Designing a minibinder against a Salmonella ANR family regulator

The site on this ANR family transcriptional regulator from Salmonella poses a problem of mixed chemistry. Its largely helical surface sets leucine, methionine and aromatic side chains among arginines, a glutamate and glutamines. A binder must cover the nonpolar groups without stranding the polar ones, which give up water as the interface closes. All structures and outcomes here are computed, and none has been confirmed by experiment.

Target sequence: MMSERMKQEGLLKGVTSAALRQHQSRGREALRLEMAGDYAAAARAWQQTANRAPHPQWRLFARERARQWRGKKAIIHRQGN

Starting binder sequence: MEEEIKEAVKKIREKFPNLDEELKEILDEIEENADKLVKGEEEGTWKRFLKLEERLREKGQKFLKEKKGKSEELIDLLSGLIMIIKSRREVQ

Computed backbone of the complex, before any changes:
Amino acid sequence: MMSERMKQEGLLKGVTSAALRQHQSRGREALRLEMAGDYAAAARAWQQTANRAPHPQWRLFARERARQWRGKKAIIHRQGN
Amino acid sequence: MEEEIKEAVKKIREKFPNLDEELKEILDEIEENADKLVKGEEEGTWKRFLKLEERLREKGQKFLKEKKGKSEELIDLLSGLIMIIKSRREVQ
């Protein structure tokens, strides 16, 4: 009898809520540094985010973000205005 | 998932009820398209979001240079919103 179908667990993302929140927190800090114009610090923060990413695609995104900012000229909020 | 995005937008509006018109329009567009942004159903919607993110970064940097009131808190909230969107987008 094949009348009942068991629901299969989804395997597209095996990330816990805690791991997601930690990844979001690290990425949020990296984005804050981008908005501050400190691209060297942002690149370092994205590399740390990638090193701890709980999912391969988030690791790839963070690595590419780090590479993008690593060569970018900084606009640091250091001048008196 | 889009509920997280909408809650983040609501928090920004509650904390900053007098945002300039450009920021209001950007937040409205993100909120209106929150479901599509998370599900990745339209590549055009994602490309538009990336342009909005660039504008948010430029405005944030301008706010910091001008030392307007609570500019650091606004930037932190905007960064949180952007990260929610980037971390919740499903890969198809």

The 92-residue binder meets the target with its third and fourth helices. Helix 3 lies against the target's Glu34 to Tyr39 segment, while helix 4 runs along the target helix bearing Gln24, Arg28, Leu31 and Met35. Every replacement is made in the binder and judged against the running best, initially the starting design.

Trial 1. For Arg57Met/Gln61Arg/Met83Ser/Ser87Leu, predicted affinity is compromised. The variant has no reliable pose, so only the old contacts can be read. In helix 3, Arg57 rests on target Glu34, Met35 and Trp69, and Gln61 hydrogen bonds to target Tyr39 and the Glu34 backbone. In helix 4, Met83 reaches across target His23, Gln24, Gly27, Arg28 and Leu31, and Ser87 hydrogen bonds to Gln24. Serine cannot fill a methionine's space, nor can a leucine side chain hydrogen bond, but no single cause is isolated.

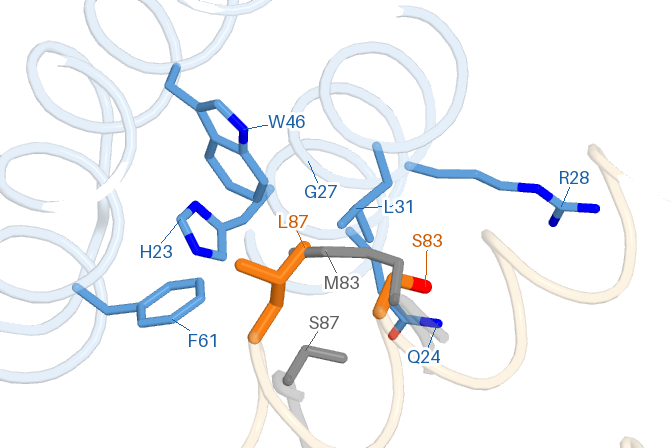
Ser87Leu and Met83Ser near target His23, Gln24, Arg28 and Leu31, with old side chains gray, new ones orange and target residues blue. Here and below, any dashes link polar atoms that lie close in one sampled model; some don't hold up in repeat predictions, and the text doesn't count them.

Trial 2. Applied to this binder, Leu64Gln is predicted to be neutral for binding. Both side chains touch target Ala36 from helix 3, suggesting that this small contact does not need a hydrocarbon partner. Binder Arg57 loses its contact with target Met35, and binder Ser79 its hold on target Arg32, at no evident cost. The starting design is retained.

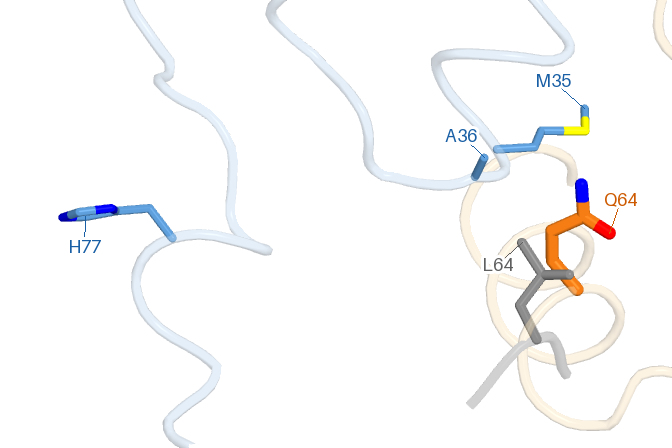
Leu64Gln beside target Met35 and Ala36.

Trial 3. Bearing Glu4Gln/Asp76Ser/Ile82Ala/Ile84Leu, the binder is expected to bind much less strongly. Its placement on the target becomes uncertain. Binder Glu4, in helix 1, and Ile84 only graze target Gln24 beforehand, whereas Asp76 forms a salt bridge with target Arg28 and Ile82 covers target Leu31. The set removes both a charge pair and nonpolar bulk from helix 4, and their effects cannot be separated.

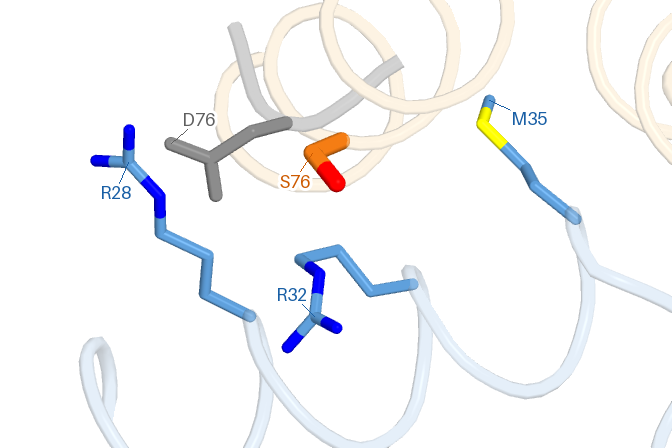
Asp76Ser near target Arg28, Arg32 and Met35, with the variant overlaid on the earlier design's pose.

Trial 4. The set Glu4Gln/Asp76Glu/Arg88Gln/Arg89Lys weakens predicted affinity. Again no dependable pose emerges. Glutamate keeps the charge that Asp76 offers target Arg28, although on a longer arm. Binder Arg88 had only brushed target Leu20, and Arg89 had no stable partner. The old contacts do not explain the decline.

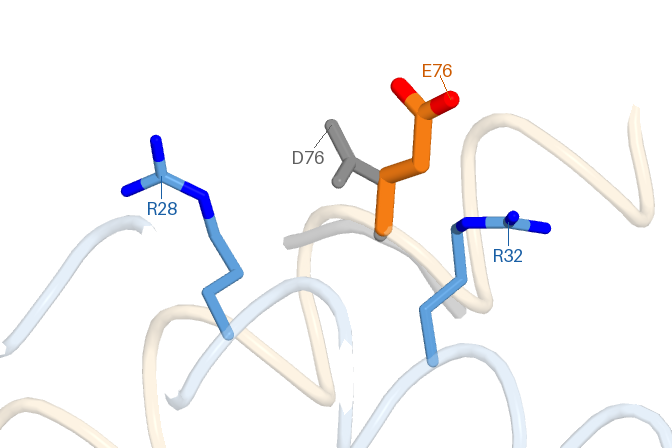
Asp76Glu with target Arg28 and Arg32.

Trial 5. Following Lys86Tyr, predicted affinity increases greatly. The lysine, in helix 4, holds a positive charge close to target Arg65. Tyrosine instead lies against target Leu31, Phe61 and Arg65 and hydrogen bonds to the arginine. The likely benefit is that a repulsive charge gives way to a ring suited to both the nonpolar patch and the arginine's flat guanidinium group. This variant becomes the running best.

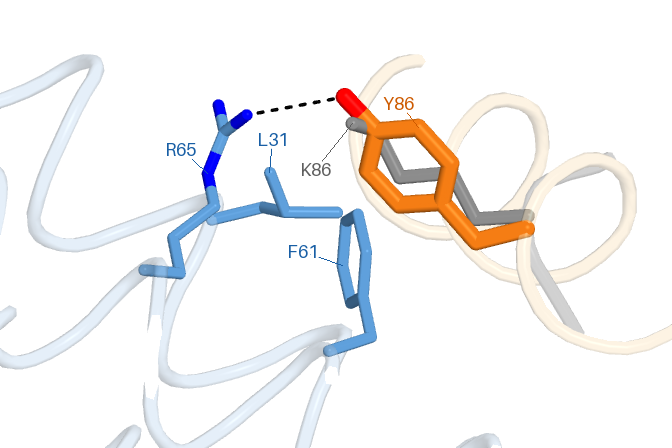
Lys86Tyr among target Leu31, Phe61 and Arg65.

Trial 6. In the modelled complex, the Val91Leu variant binds about as favorably as the running best. Valine, near the end of helix 4, has no lasting contact. The longer leucine reaches target Leu12 and Trp58, and binder Glu90 now meets target Phe61. New contacts evidently need not bring a gain, and the replacement is not kept.

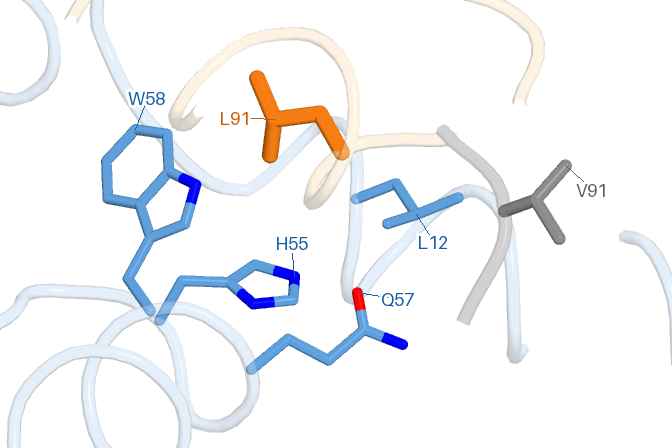
Val91Leu near target Leu12, His55 and Trp58, with the old binder overlaid on the new pose.

Trial 7. For Glu32Lys/Gly80Ala/Ile82Ser/Tyr86Phe, computed affinity is reduced. Binder position 32, in helix 2, stays clear of the target, and Ala80 gains contact with target Arg28. Phe86 keeps the ring contacts without the hydrogen bond, Ser82 scarcely reaches target Leu31, and binder Asp76 loses a backbone hydrogen bond with Arg28. Uncovering Leu31 is a plausible cost, though it is not tested alone.

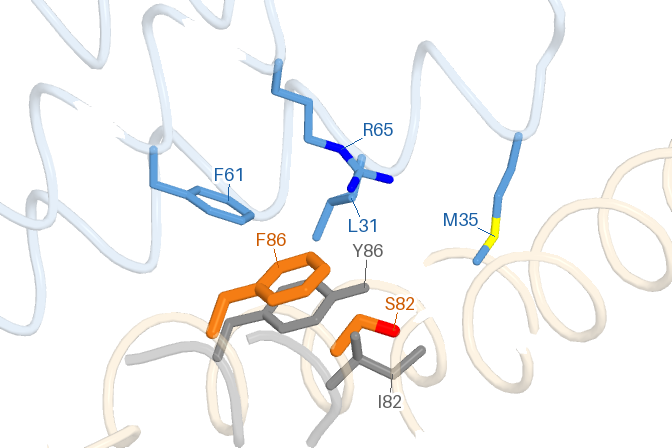
Tyr86Phe and Ile82Ser with target Leu31, Met35, Phe61 and Arg65.

Trial 8. Applied to the running best, Glu42Asp/Lys59Leu/Arg88Tyr/Val91Leu is predicted to be beneficial. Binder positions 42, in a loop, and 59, in helix 3, make no steady contact before or after. Tyr88 settles on target Leu12 and Leu20, where arginine barely reached Leu20. Leu91 engages target Leu12, Lys13, His55 and Trp58, and binder Glu90 picks up target Phe61. The end of helix 4 thus appears to form a nonpolar cluster with the target. Since Val91Leu alone was neutral, the gain presumably needs one or more of its companions, with Tyr88 the most visible candidate. All four replacements are carried forward.

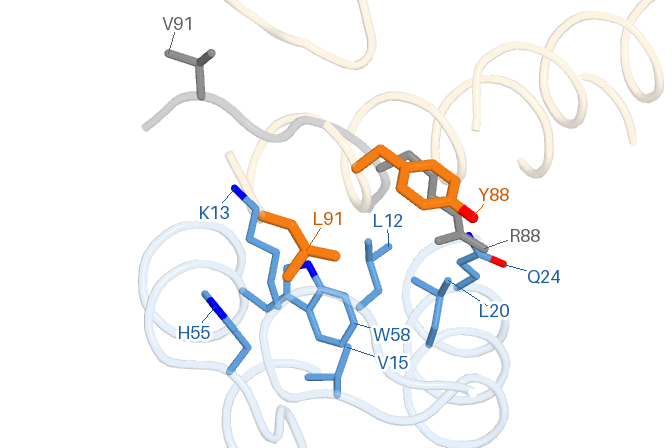
Val91Leu and Arg88Tyr near target Leu12, Lys13, Leu20, His55 and Trp58, with the old binder overlaid on the new pose.

Trial 9. With Leu78Met/Met83Asn/Ser87Asp/Glu90Asp, the binder is expected to bind far less strongly. Met78 preserves the contact with target Met35. Asn83 hydrogen bonds to the target's Gln24 backbone but no longer reaches His23 or Trp46, as methionine does in the running best. Asp87 stays on target Trp58 but drops the hydrogen bond to Gln24, and Asp90 trades target Gln57 for Trp58 while keeping Phe61. Short polar groups probably pay for shedding water here while covering less surface, although the blame cannot be divided.

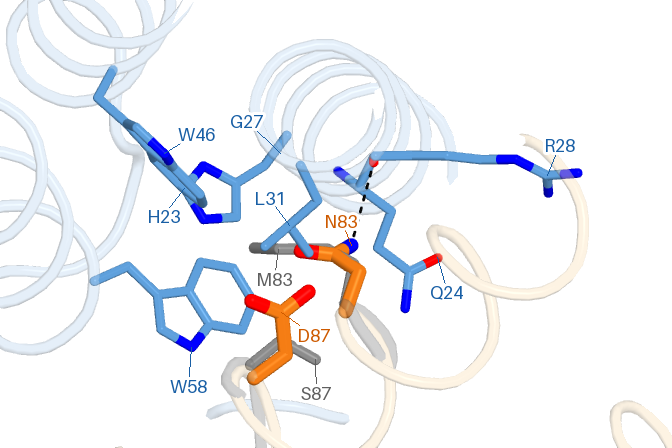
Met83Asn and Ser87Asp with target His23, Gln24, Leu31, Trp46 and Trp58.

Trial 10. Ile84Tyr leaves predicted affinity essentially as it is. The ring lies on target Gln24, which isoleucine only skims. Meanwhile binder Glu90 gains target Trp58 and binder Tyr88 loses target Leu12. Extra bulk at this margin seems to be tolerated without reward, and Ile84 stays.

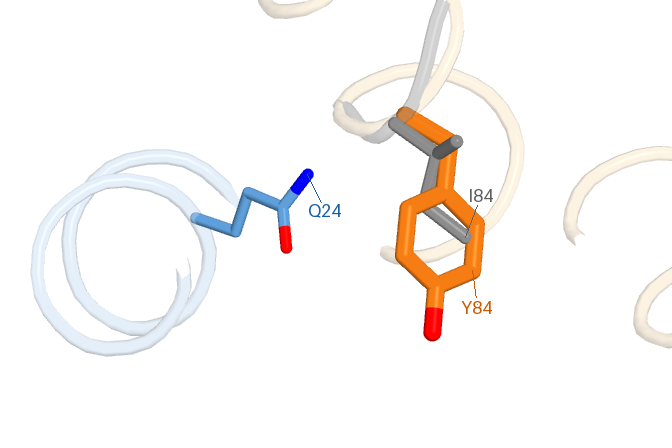
Ile84Tyr next to target Gln24.

Trial 11. Following Tyr86Phe, predicted affinity is maintained. Phenylalanine contacts target Leu31, Phe61 and Arg65 but has no hydroxyl to hydrogen bond with the arginine. That bond therefore appears dispensable, which also suggests that the decline in trial 7 arose from the other replacements. The running best keeps its tyrosine.

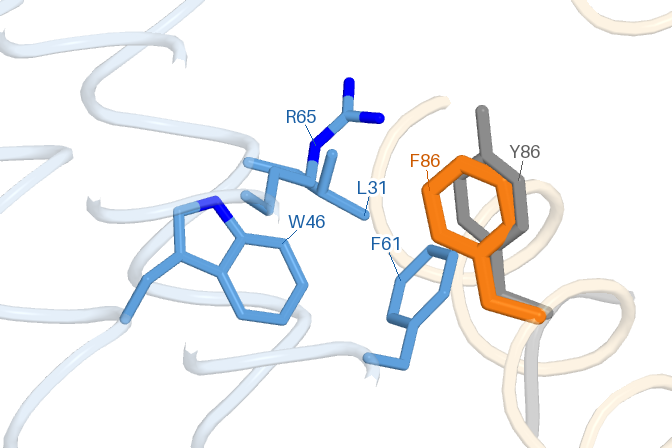
Tyr86Phe with target Leu31, Trp46, Phe61 and Arg65.

Trial 12. In the computed complex, the Tyr86Gln variant binds less favorably than the running best. Glutamine touches target Phe61 but loses Leu31 and the bond to Arg65. Elsewhere, binder Arg57 loses packing against target Glu34 and binder Met83 against target Trp46, while binder Asp76 gains target Arg32. Glutamine is uncharged, so avoiding lysine's repulsion is apparently not enough. Taken together, the variants at position 86 point to the aromatic ring.

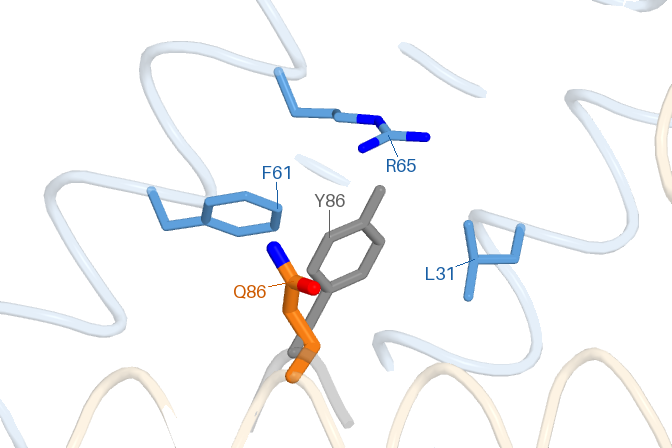
Tyr86Gln beside target Leu31, Phe61 and Arg65.

Trial 13. For Glu4Tyr/Arg57Ile/Ile82Leu/Ile84Thr, modelled affinity is compromised. In the running best, Arg57 forms a salt bridge with target Glu34 and lies against Met35 and Trp69, despite being near target Arg65. Isoleucine keeps only Met35. Leu82 still covers target Leu31, Thr84 remains marginal, Tyr4 finds no steady partner, and binder Tyr88 slips off target Leu12. The lost reach and charge at position 57 offer a likely, though unisolated, explanation.

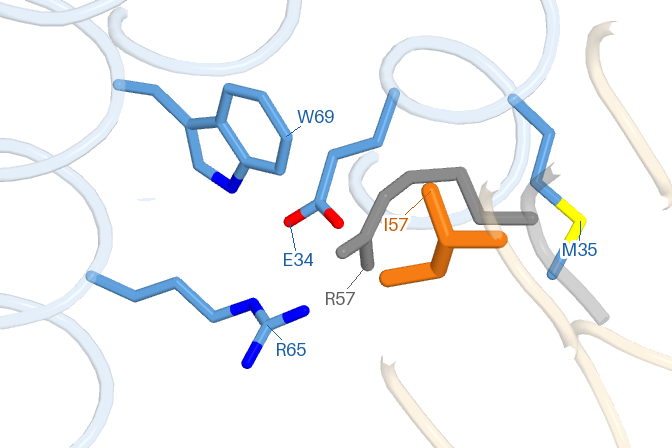
Arg57Ile with target Glu34, Met35, Arg65 and Trp69.

Trial 14. Applied together, Gln61Ser/Glu72Gln/Ile75Leu/Leu91Lys are predicted to be strongly detrimental. Ser61 falls short of glutamine's hydrogen bonds to target Tyr39 and the Glu34 backbone. In helix 4, position 72 remains out of contact, Leu75 keeps target Met35 but loses Arg32, and Lys91 leaves the pocket around target Leu12 and Trp58. Binder Met83, Ser87 and Glu90 also lose packing against target aromatics, while picking up little elsewhere. Both ends of the interface are disturbed, and either could account for the result.

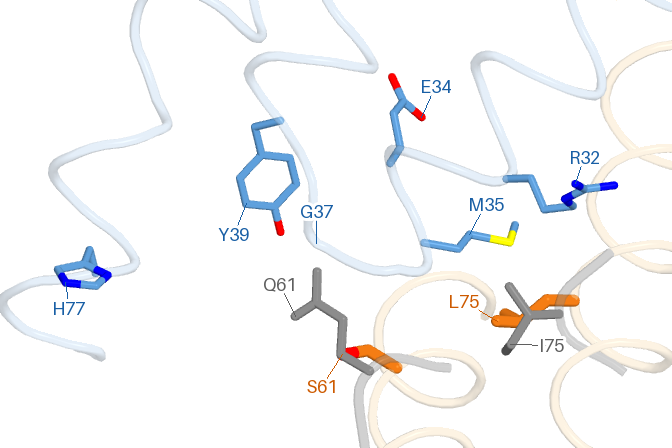
Gln61Ser and Ile75Leu near target Arg32, Glu34, Met35 and Tyr39.

Trial 15. Bearing Gln61Tyr/Met83Glu/Tyr88Asn/Leu91Thr, the binder is expected to bind much more weakly. No trustworthy pose remains. The set exchanges the hydrogen-bonding amide of Gln61 for a bulky ring and puts a charge where Met83 meets target Leu31 and Trp46. It also shrinks the binder's two side chains that cover target Leu12. Any of these could contribute.

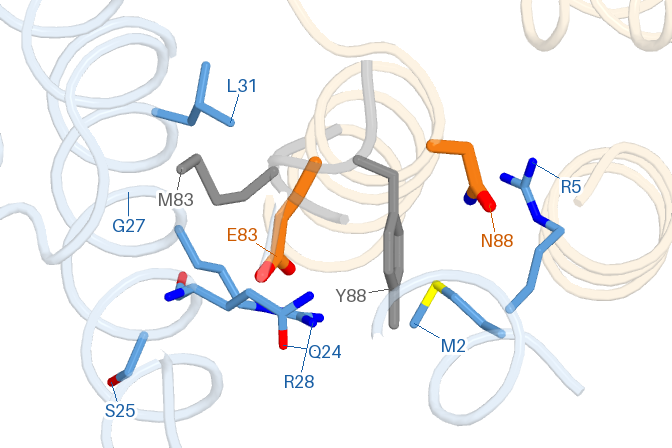
Met83Glu and Tyr88Asn with target Gln24, Gly27, Arg28 and Leu31.

Trial 16. Asp76Trp leaves computed affinity about unchanged. The salt bridge with target Arg28 disappears, but the backbone hydrogen bond survives and the indole lies against target Arg28 and Arg32. Aromatic packing on arginines may compensate for the lost charge pair. A negative charge here is evidently optional, so its removal is unlikely to explain trial 3 by itself. Asp76 is retained.

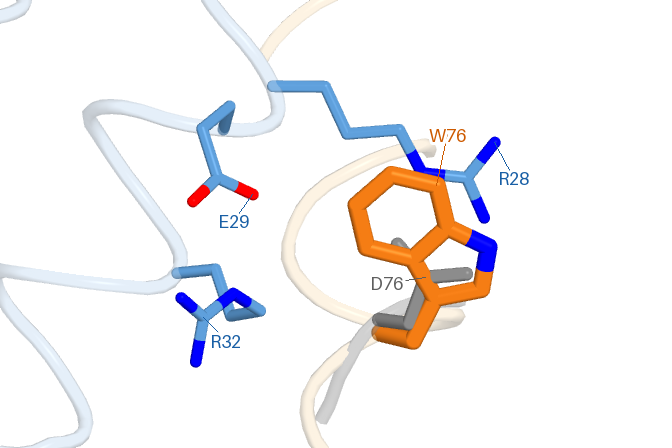
Asp76Trp with target Arg28, Glu29 and Arg32.

Trial 17. Following Gln61Val/Tyr86Phe/Glu90Asp/Leu91Val, predicted affinity decreases. Val61 touches target Met35 and makes a backbone hydrogen bond with it, but loses the bonds to target Glu34 and Tyr39. Asp90 leaves target Phe61, Val91 only brushes target Gln57 and Trp58, and binder Tyr88 loses target Leu12 and Leu20. Phe86 keeps its ring contacts and was neutral alone, so the cost probably lies among the three shortened side chains.

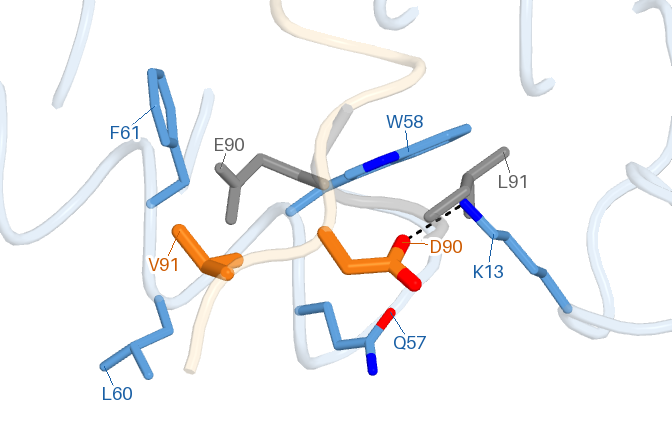
Leu91Val and Glu90Asp near target Lys13, Gln57, Trp58 and Phe61, with the old binder overlaid on the new pose.

The best design overall is that of trial 8, which carries Glu42Asp/Lys59Leu/Lys86Tyr/Arg88Tyr/Val91Leu. It is predicted to bind far better than the starting design, with a confidently modelled interface.

Final binder sequence: MEEEIKEAVKKIREKFPNLDEELKEILDEIEENADKLVKGEDEGTWKRFLKLEERLRELGQKFLKEKKGKSEELIDLLSGLIMIIYSYRELQ

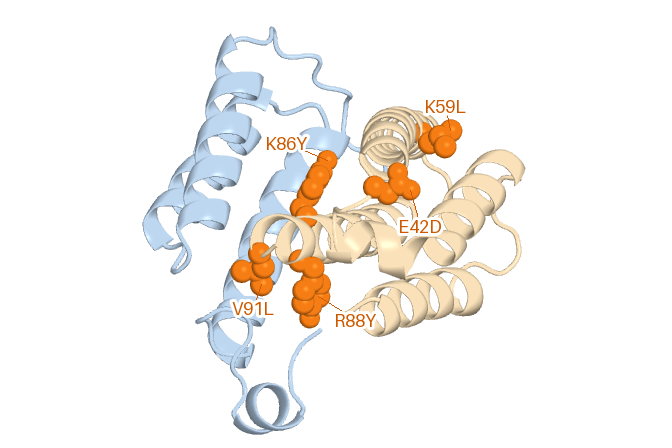
The final complex, with the target pale blue, the binder pale orange and side chains that differ from the start shown as orange spheres.

For this target, the predictions most clearly favor an aromatic ring at binder position 86, facing target Leu31, Phe61 and Arg65. Tyrosine and phenylalanine serve about equally, while lysine and glutamine fare worse. They also favor Tyr88 and Leu91 together over the target's Leu12, Leu20 and Trp58, although that evidence comes from a group of replacements.

Grouped trials likewise support keeping a long nonpolar Met83 and a hydrophobic residue at binder position 82 over target Leu31, with a small Ser87 and a full-length Glu90 alongside. In helix 3 they favor Arg57 paired with target Glu34, and Gln61 bridging target Tyr39 and the Glu34 backbone. Binder positions 64, 76 and 84 each tolerate a quite different side chain without predicted gain. The changes to avoid, by these predictions, are a positive charge at position 86, small or charged residues in place of the nonpolar contacts of helix 4, and side chains that cannot reproduce the polar contacts of positions 57 and 61.